User: The target is bacterial phosphoglycolate phosphatase: MKYRAVIFDLDGTLLNTLEDLANCMNDVLDRSGFLPHRVEAYKYFVGDGMENLVRRALPEGKRHDEATVAECLAAMRWEYGNRWKERTRPYEGIPQLLDALVKRGIKIAVLSNKPDEFTRKMVAELLPHWTFDPVFGERPPVPRKPDPSGALEIANHLKIPAGDFLYLGDTNTDMQTAVAAHMQAIGVLWGFRGADELLASGAETLIETPMSLLKLLD

The starting nanobody, numbered sequentially like the target, is: EVQLVESGGGLVQPGGSLTLSCAASGSNFSEYRIAWYRQAPGKKRELVAEIIGTIPKKYMDSVKGRFTISRDNAKNSVYLQMNSLRAEDTAVYYCAASKISWLGTGEEHWGQGTLVTVSS

The two are predicted to dock like this:
Amino acid sequence: MKYRAVIFDLDGTLLNTLEDLANCMNDVLDRSGFLPHRVEAYKYFVGDGMENLVRRALPEGKRHDEATVAECLAAMRWEYGNRWKERTRPYEGIPQLLDALVKRGIKIAVLSNKPDEFTRKMVAELLPHWTFDPVFGERPPVPRKPDPSGALEIANHLKIPAGDFLYLGDTNTDMQTAVAAHMQAIGVLWGFRGADELLASGAETLIETPMSLLKLLD
Amino acid sequence: EVQLVESGGGLVQPGGSLTLSCAASGSNFSEYRIAWYRQAPGKKRELVAEIIGTIPKKYMDSVKGRFTISRDNAKNSVYLQMNSLRAEDTAVYYCAASKISWLGTGEEHWGQGTLVTVSS
Repeated sequence: MKYRAVIFDLDGTLLNTLEDLANCMNDVLDRSGFLPHRVEAYKYFVGDGMENLVRRALPEGKRHDEATVAECLAAMRWEYGNRWKERTRPYEGIPQLLDALVKRGIKIAVLSNKPDEFTRKMVAELLPHWTFDPVFGERPPVPRKPDPSGALEIANHLKIPAGDFLYLGDTNTDMQTAVAAHMQAIGVLWGFRGADELLASGAETLIETPMSLLKLLD
Repeated sequence: EVQLVESGGGLVQPGGSLTLSCAASGSNFSEYRIAWYRQAPGKKRELVAEIIGTIPKKYMDSVKGRFTISRDNAKNSVYLQMNSLRAEDTAVYYCAASKISWLGTGEEHWGQGTLVTVSS
């Protein structure tokens, strides 16, 4: 067996978080006197941490106004902290994939740029039937993705060489993380970004459904 | 730990105005969501308005357009400007604070309340 472990991104890979993120951020924007965005635009705001989501959602002239960013981030923290579970669900096929990986003795882990305690809470509440070892969100001073430090920490924790990992993600940030960590970069097409972006960012394989990953293990 | 003191209540005629203040001490006030609640005799406490940072979040329907919540972080204070007051606005008004967290709403801290009476 060539691959012994899988790292999953959370947003846009394991969990469809788009509507909750968009609805919360749009409510914050509206209350702050700014225009909302279509839900689909948030596909391009998510993935680089919550502060960057806020900056990208703000009008161009406000993105570097640190007072405005801080205010909107505080409001978003409250809003999303209380509303994150309204529509967020695992993608179709994810439970079946996780069952199959566990049955094959393949280790599963999570690496996200979402705050660490929040990442752990979401996994515990929405994916309770599987044991991810470990579940890592953003944990300063460890650099966030696309820096490979978090991915390499997972490899060291599991005592599995980086070359034995599949890294599943839906954005350029994930592909860049996998490449920098010397892990197999697997782009998923059910998430936020499209094939051209994923390939340009270093995806070695693209899969359209979760269960298609199993073909790479055989 | 945050401590809250309300002030500005009193007797006012229908159509009049009052400004309530909520002053905070003992903690990082900016880390808290602040809300005004009110409780009329024999009724349950109800949310009137809430603010996160300097951004108002919610007003109860019956006060929209008449009440305005605002925040002055330099003075560690939140204000409720009440205009076009009605007899039904008569209540004890409470300030409440909850720490802002990704993990959801934590423990609430309450002031002692300030009485607003609207009568002719």

Expert: Every binding effect here is a prediction, drawn from structures that are modelled rather than measured.

User: Does swapping binder Ser101 to Gly reduce binding?

Expert: Yes, it reduces predicted binding. Ser101, in CDR3, only grazes target Arg77 and Gly81, yet glycine leaves no reliable binding pose, perhaps because it loosens the loop. The start remains the reference.

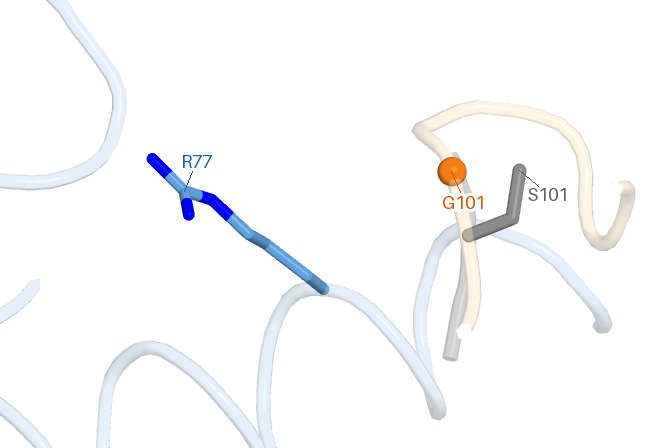
Ser101 to Gly beside target Arg77, with the old side chain gray, the new one orange and target residues blue. These views use one predicted model apiece and draw its polar contacts as dashes; the discussion ignores those that don't recur across predictions.

User: Which way does Lys99 to Leu shift affinity?

Expert: Upward; predicted affinity rises. Either side chain at this CDR3 position just brushes target Trp78, but binder Gly104 gains a backbone-to-backbone hydrogen bond with target Gly81, so leucine may help the loop settle. This becomes the reference.

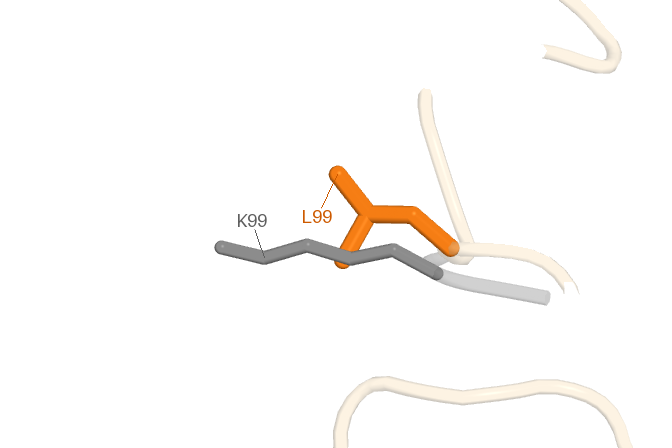
Lys99 to Leu, with no target residue close enough to draw.

User: How does Leu103 to Val affect the thermodynamic favourability of binding?

Expert: It goes down sharply in the prediction. Leu103, in CDR3, rests against target Glu117 and Lys121, with a backbone hydrogen bond to the latter. Valine gives no dependable pose; it may be too short to reach that surface. The reference stays.

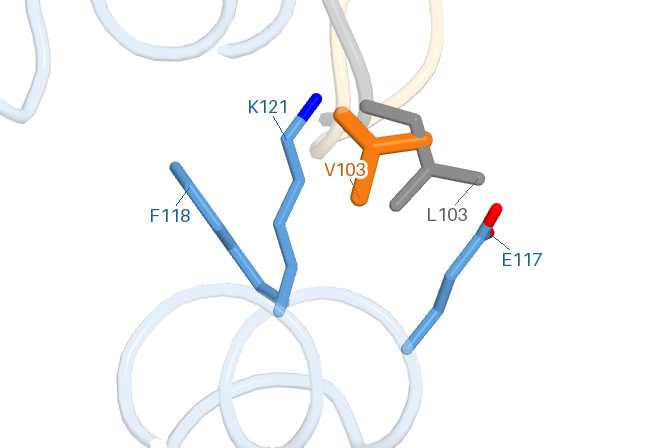
Leu103 to Val near target Glu117, Phe118 and Lys121.

User: Does Ser101 to Trp improve or worsen binding?

Expert: It greatly worsens predicted binding. Serine's light touch on target Arg77 and Gly81 gives way to an uncertain pose, suggesting that the bound loop cannot accommodate a bulky ring here. The swap is dropped.

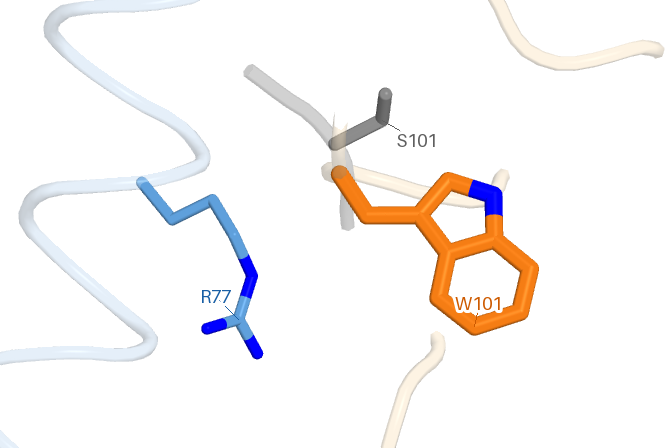
Ser101 to Trp near target Arg77, with the variant laid onto the earlier design's pose.

User: What is your verdict on Thr105 to Lys: a help, a hindrance or neither?

Expert: A predicted help, and the new reference. Both residues at this CDR3 position lie against target Trp78 and make a backbone hydrogen bond to target Asn82. Lysine loses threonine's additional hydrogen bond to Asn82, so the contacts do not explain the gain.

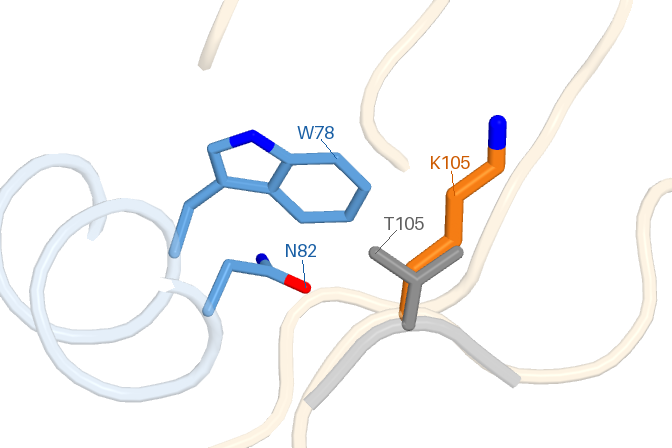
Thr105 to Lys beside target Trp78 and Asn82.

User: Does Pro56 to Glu reduce binding?

Expert: Yes, predicted binding falls steeply. Pro56, in CDR2, skims target Arg31, while the glutamate variant cannot be placed with confidence. An acid might be expected to pair with arginine, so that contact leaves the loss unexplained. The reference stands.

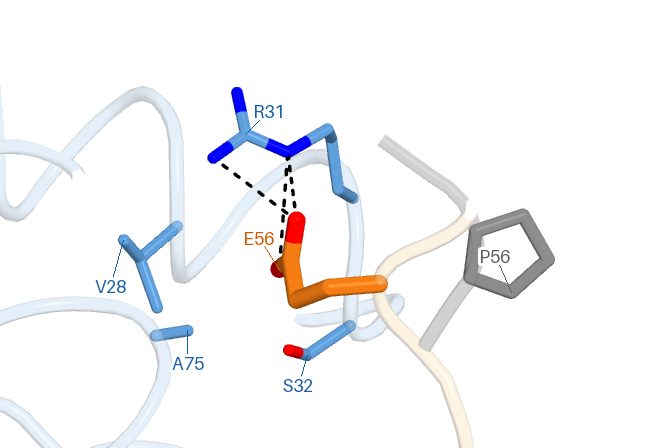
Pro56 to Glu near target Val28, Arg31, Ser32 and Ala75.

User: Predict the direction in which Trp102 to Tyr shifts affinity.

Expert: Downward; affinity is expected to drop a long way. Trp102, in CDR3, nestles among target Met50, Leu73, Met76, Arg77, Tyr80, Pro115 and Phe118. Tyrosine yields no trustworthy pose, and its smaller ring and polar hydroxyl may suit this largely hydrophobic pocket poorly. Tryptophan stays.

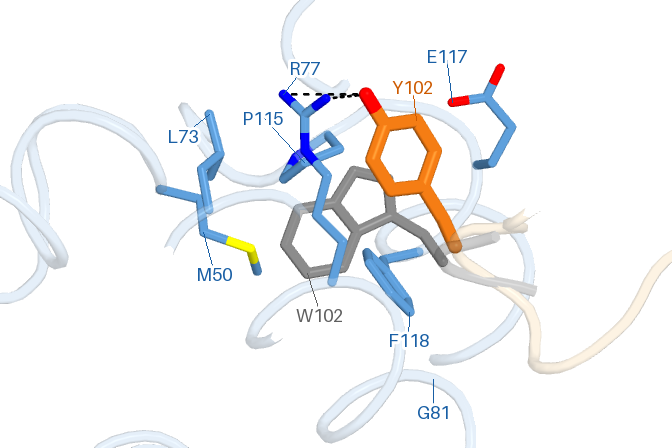
Trp102 to Tyr among target residues including Met50, Leu73, Pro115 and Phe118.

User: With Lys105 now in the reference, how does Ser101 to Trp affect the favourability of binding?

Expert: Its computed favourability again goes far down. Serine lightly meets target Arg77 and Gly81, and tryptophan still leaves the pose unresolved, consistent with too much bulk. The reference keeps serine.

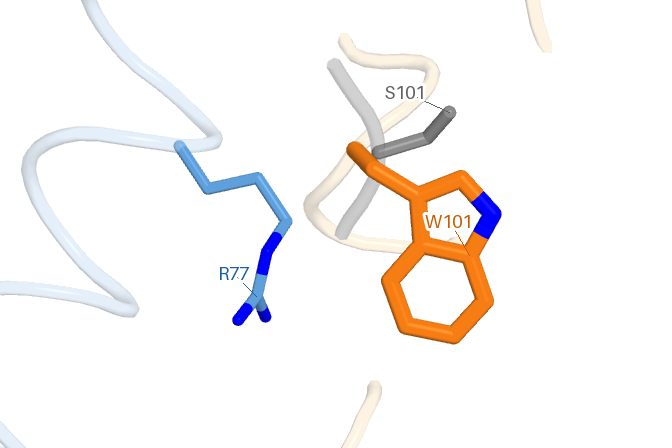
Ser101 to Trp beside target Arg77, with the variant overlaid on the earlier design's pose.

User: Can you tell me whether Pro56 to Ser improves or worsens binding?

Expert: It improves predicted binding and becomes the reference. Serine hydrogen-bonds to target Arg31, which proline hardly reaches, and binder Glu50 gains a salt bridge to that arginine. Binder Ile55 trades target Arg31 for Ser32, binder Ile52 picks up target Ala74, and binder Lys57 no longer presses its positive charge against Arg31. Removing proline's constraint may let CDR2 adopt this better arrangement.

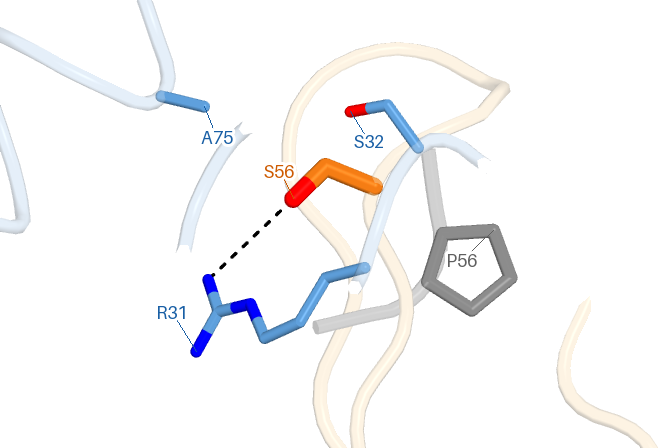
Pro56 to Ser near target Arg31, Ser32 and Ala75, with the old binder laid onto the new pose.

User: Is Gly104 to Leu a help, a hindrance or neither?

Expert: A hindrance to modelled binding. In CDR3, leucine presses on target Gly81 and Asn82, which glycine only brushes. However, binder Ile100 and Leu103 lose their backbone hydrogen bonds to target Arg77 and Lys121 respectively, and binder Lys58 leaves target Arg31. The added bulk probably displaces the loop, and glycine stays.

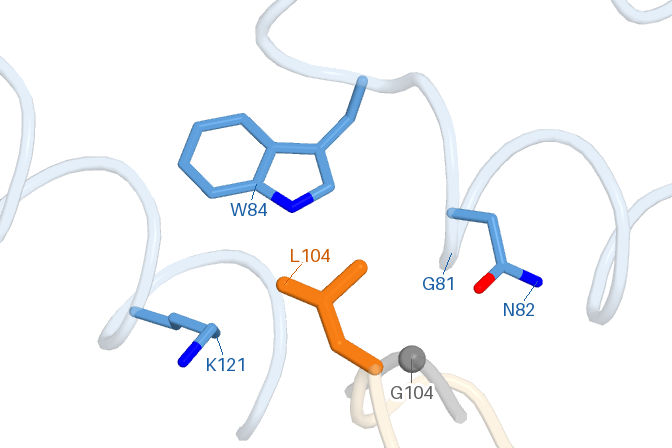
Gly104 to Leu near target Gly81, Asn82, Trp84 and Lys121.

User: Does Trp102 to Phe reduce binding?

Expert: Yes, the prediction is weaker binding. Phenylalanine keeps target Met50, Arg77, Pro115 and Phe118 but misses Leu73, Met76 and Tyr80, apparently underfilling the pocket. Binder Ile100 also loses its backbone hydrogen bond to target Arg77, and binder Leu103 its packing against target Lys121. The reference is unchanged.

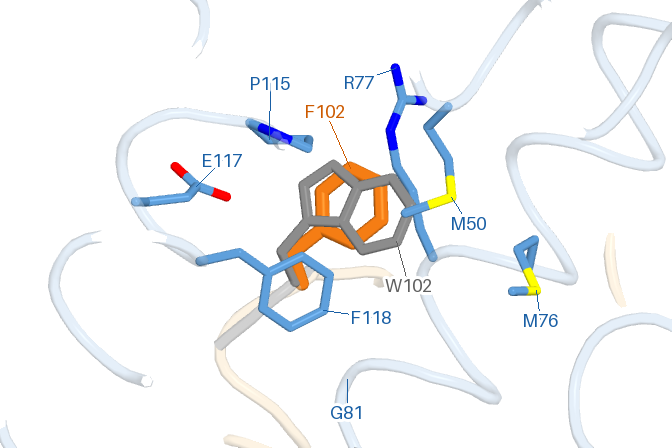
Trp102 to Phe among target residues including Met50, Arg77, Pro115 and Phe118.

User: In which direction does Ile55 to Val move affinity?

Expert: Neither; predicted affinity is about the same. In CDR2, valine retains the packing and backbone hydrogen bond with target Glu71 but no longer reaches Ser32. Binder Ser56 and Lys57 lose hydrogen bonds to target Arg31, while binder Gly104 gains a backbone hydrogen bond with target Gly81, which may compensate. The reference keeps isoleucine.

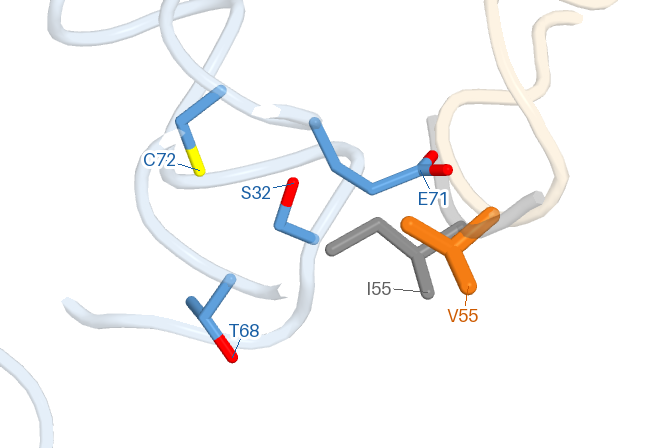
Ile55 to Val near target Ser32, Thr68, Glu71 and Cys72.

User: What does Trp102 to Gln do to the thermodynamic favourability of binding?

Expert: It is predicted to go down. Of tryptophan's partners in the target pocket, glutamine keeps only Pro115. Binder Ile100 loses its hold on target Arg77, and binder Leu103 gains target Phe118 but loses its backbone hydrogen bond to Lys121. A smaller, polar side chain seems a poor substitute for the broad ring, and the swap is dropped.

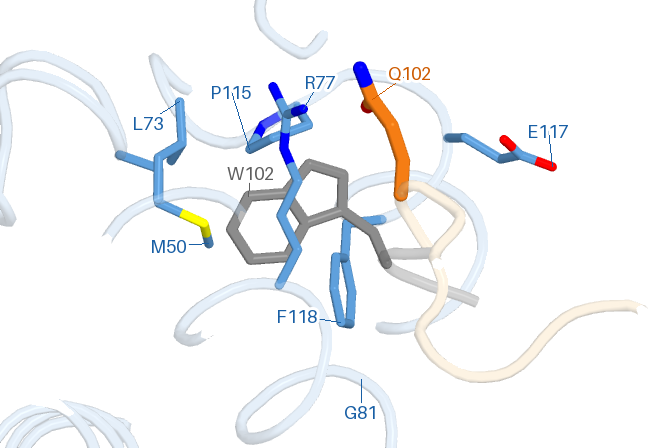
Trp102 to Gln among target residues including Met50, Leu73, Arg77 and Pro115.

User: Can you say whether Ser98 to Val improves or worsens binding to the target?

Expert: Neither; this trial looks neutral in the prediction. Both residues at this CDR3 position sit against target Trp78, suggesting that the hydroxyl is dispensable. Binder Ile100 loses its backbone hydrogen bond to target Arg77 at no evident cost. Serine stays.

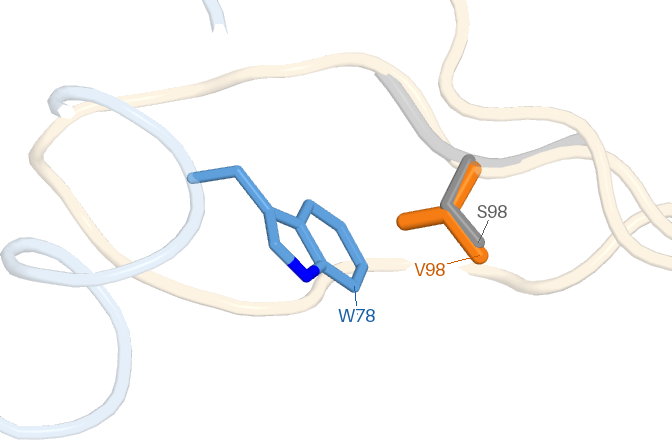
Ser98 to Val beside target Trp78.

User: Could you give me your verdict on Trp102 to Glu?

Expert: A predicted hindrance. Tryptophan's broad contact shrinks to target Pro115 alone. As with glutamine, binder Ile100 lets go of target Arg77, and binder Leu103 gains target Phe118 while losing its backbone hydrogen bond to Lys121. The resemblance suggests that lost packing matters more than the charge. The reference holds.

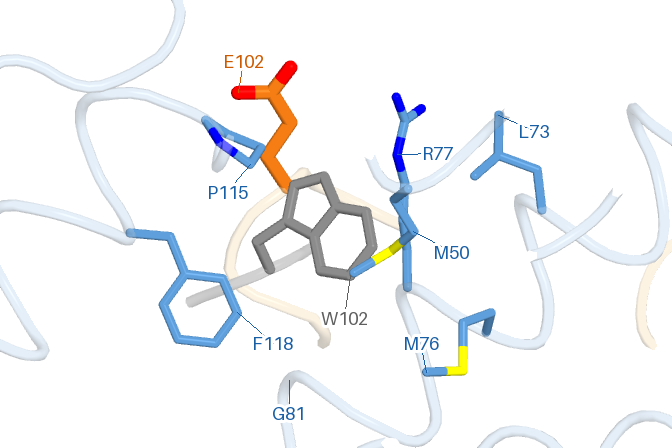
Trp102 to Glu among target residues including Met50, Met76, Pro115 and Phe118.

User: Does Ser56 to His reduce binding?

Expert: No, predicted binding holds. Histidine replaces serine's hydrogen bond to target Arg31 with packing against target Val28, Arg31 and Ala75, and binder Glu50 loses its salt bridge to Arg31. The new packing may offset those polar losses. The reference keeps serine.

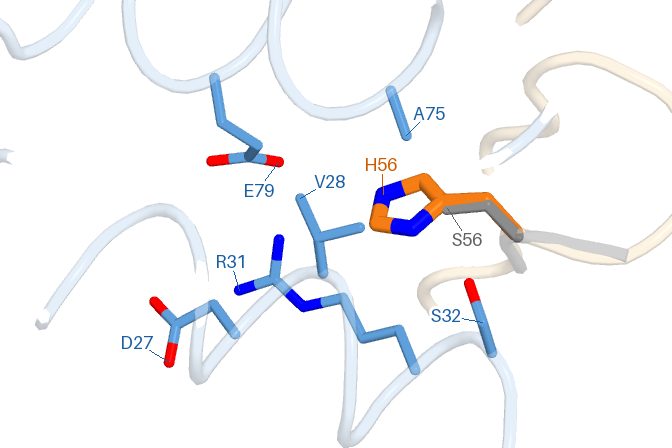
Ser56 to His near target residues including Val28, Arg31 and Ala75.

User: Which design ranks best overall?

Expert: The one combining Lys99 to Leu, Thr105 to Lys and Pro56 to Ser. It is predicted to bind far better than the start, with a confidently modelled interface. Its sequence is: EVQLVESGGGLVQPGGSLTLSCAASGSNFSEYRIAWYRQAPGKKRELVAEIIGTISKKYMDSVKGRFTISRDNAKNSVYLQMNSLRAEDTAVYYCAASLISWLGKGEEHWGQGTLVTVSS

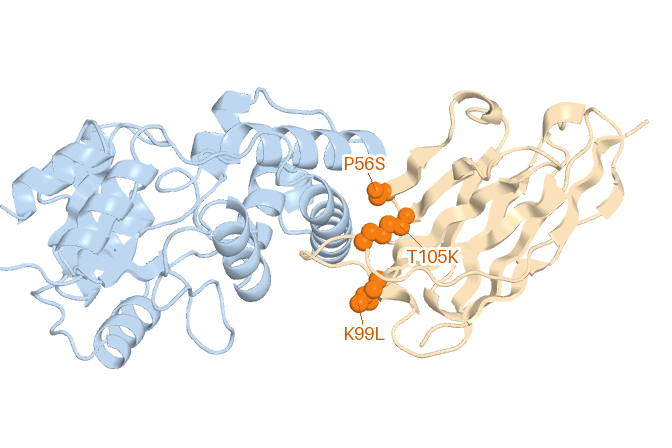
The whole final complex, with the target pale blue, the binder pale orange and side chains that differ from the start as orange spheres.

User: What does this target want from a binder?

Expert: The predictions favour tryptophan at binder position 102, filling the largely hydrophobic pocket, and leucine at 103, reaching target Glu117 and Lys121. Binder Arg33, Ile52, Ser98, Ile100 and Lys105 gather around target Trp78. Binder Thr54 and Ile55 hydrogen-bond to target Glu71, while binder Glu50, Ser56 and the Lys57 backbone give target Arg31 polar partners.

On the binder, serine or histidine suits position 56, and valine is tolerated at 55 or 98. Leucine at 99 and lysine at 105 are favoured, though their own contacts do not show why.

The predictions argue against glycine or tryptophan in place of the small Ser101, valine at 103, leucine in place of Gly104 and glutamate at 56. They also disfavour every replacement tried for Trp102, aromatic or polar, and tyrosine most of all.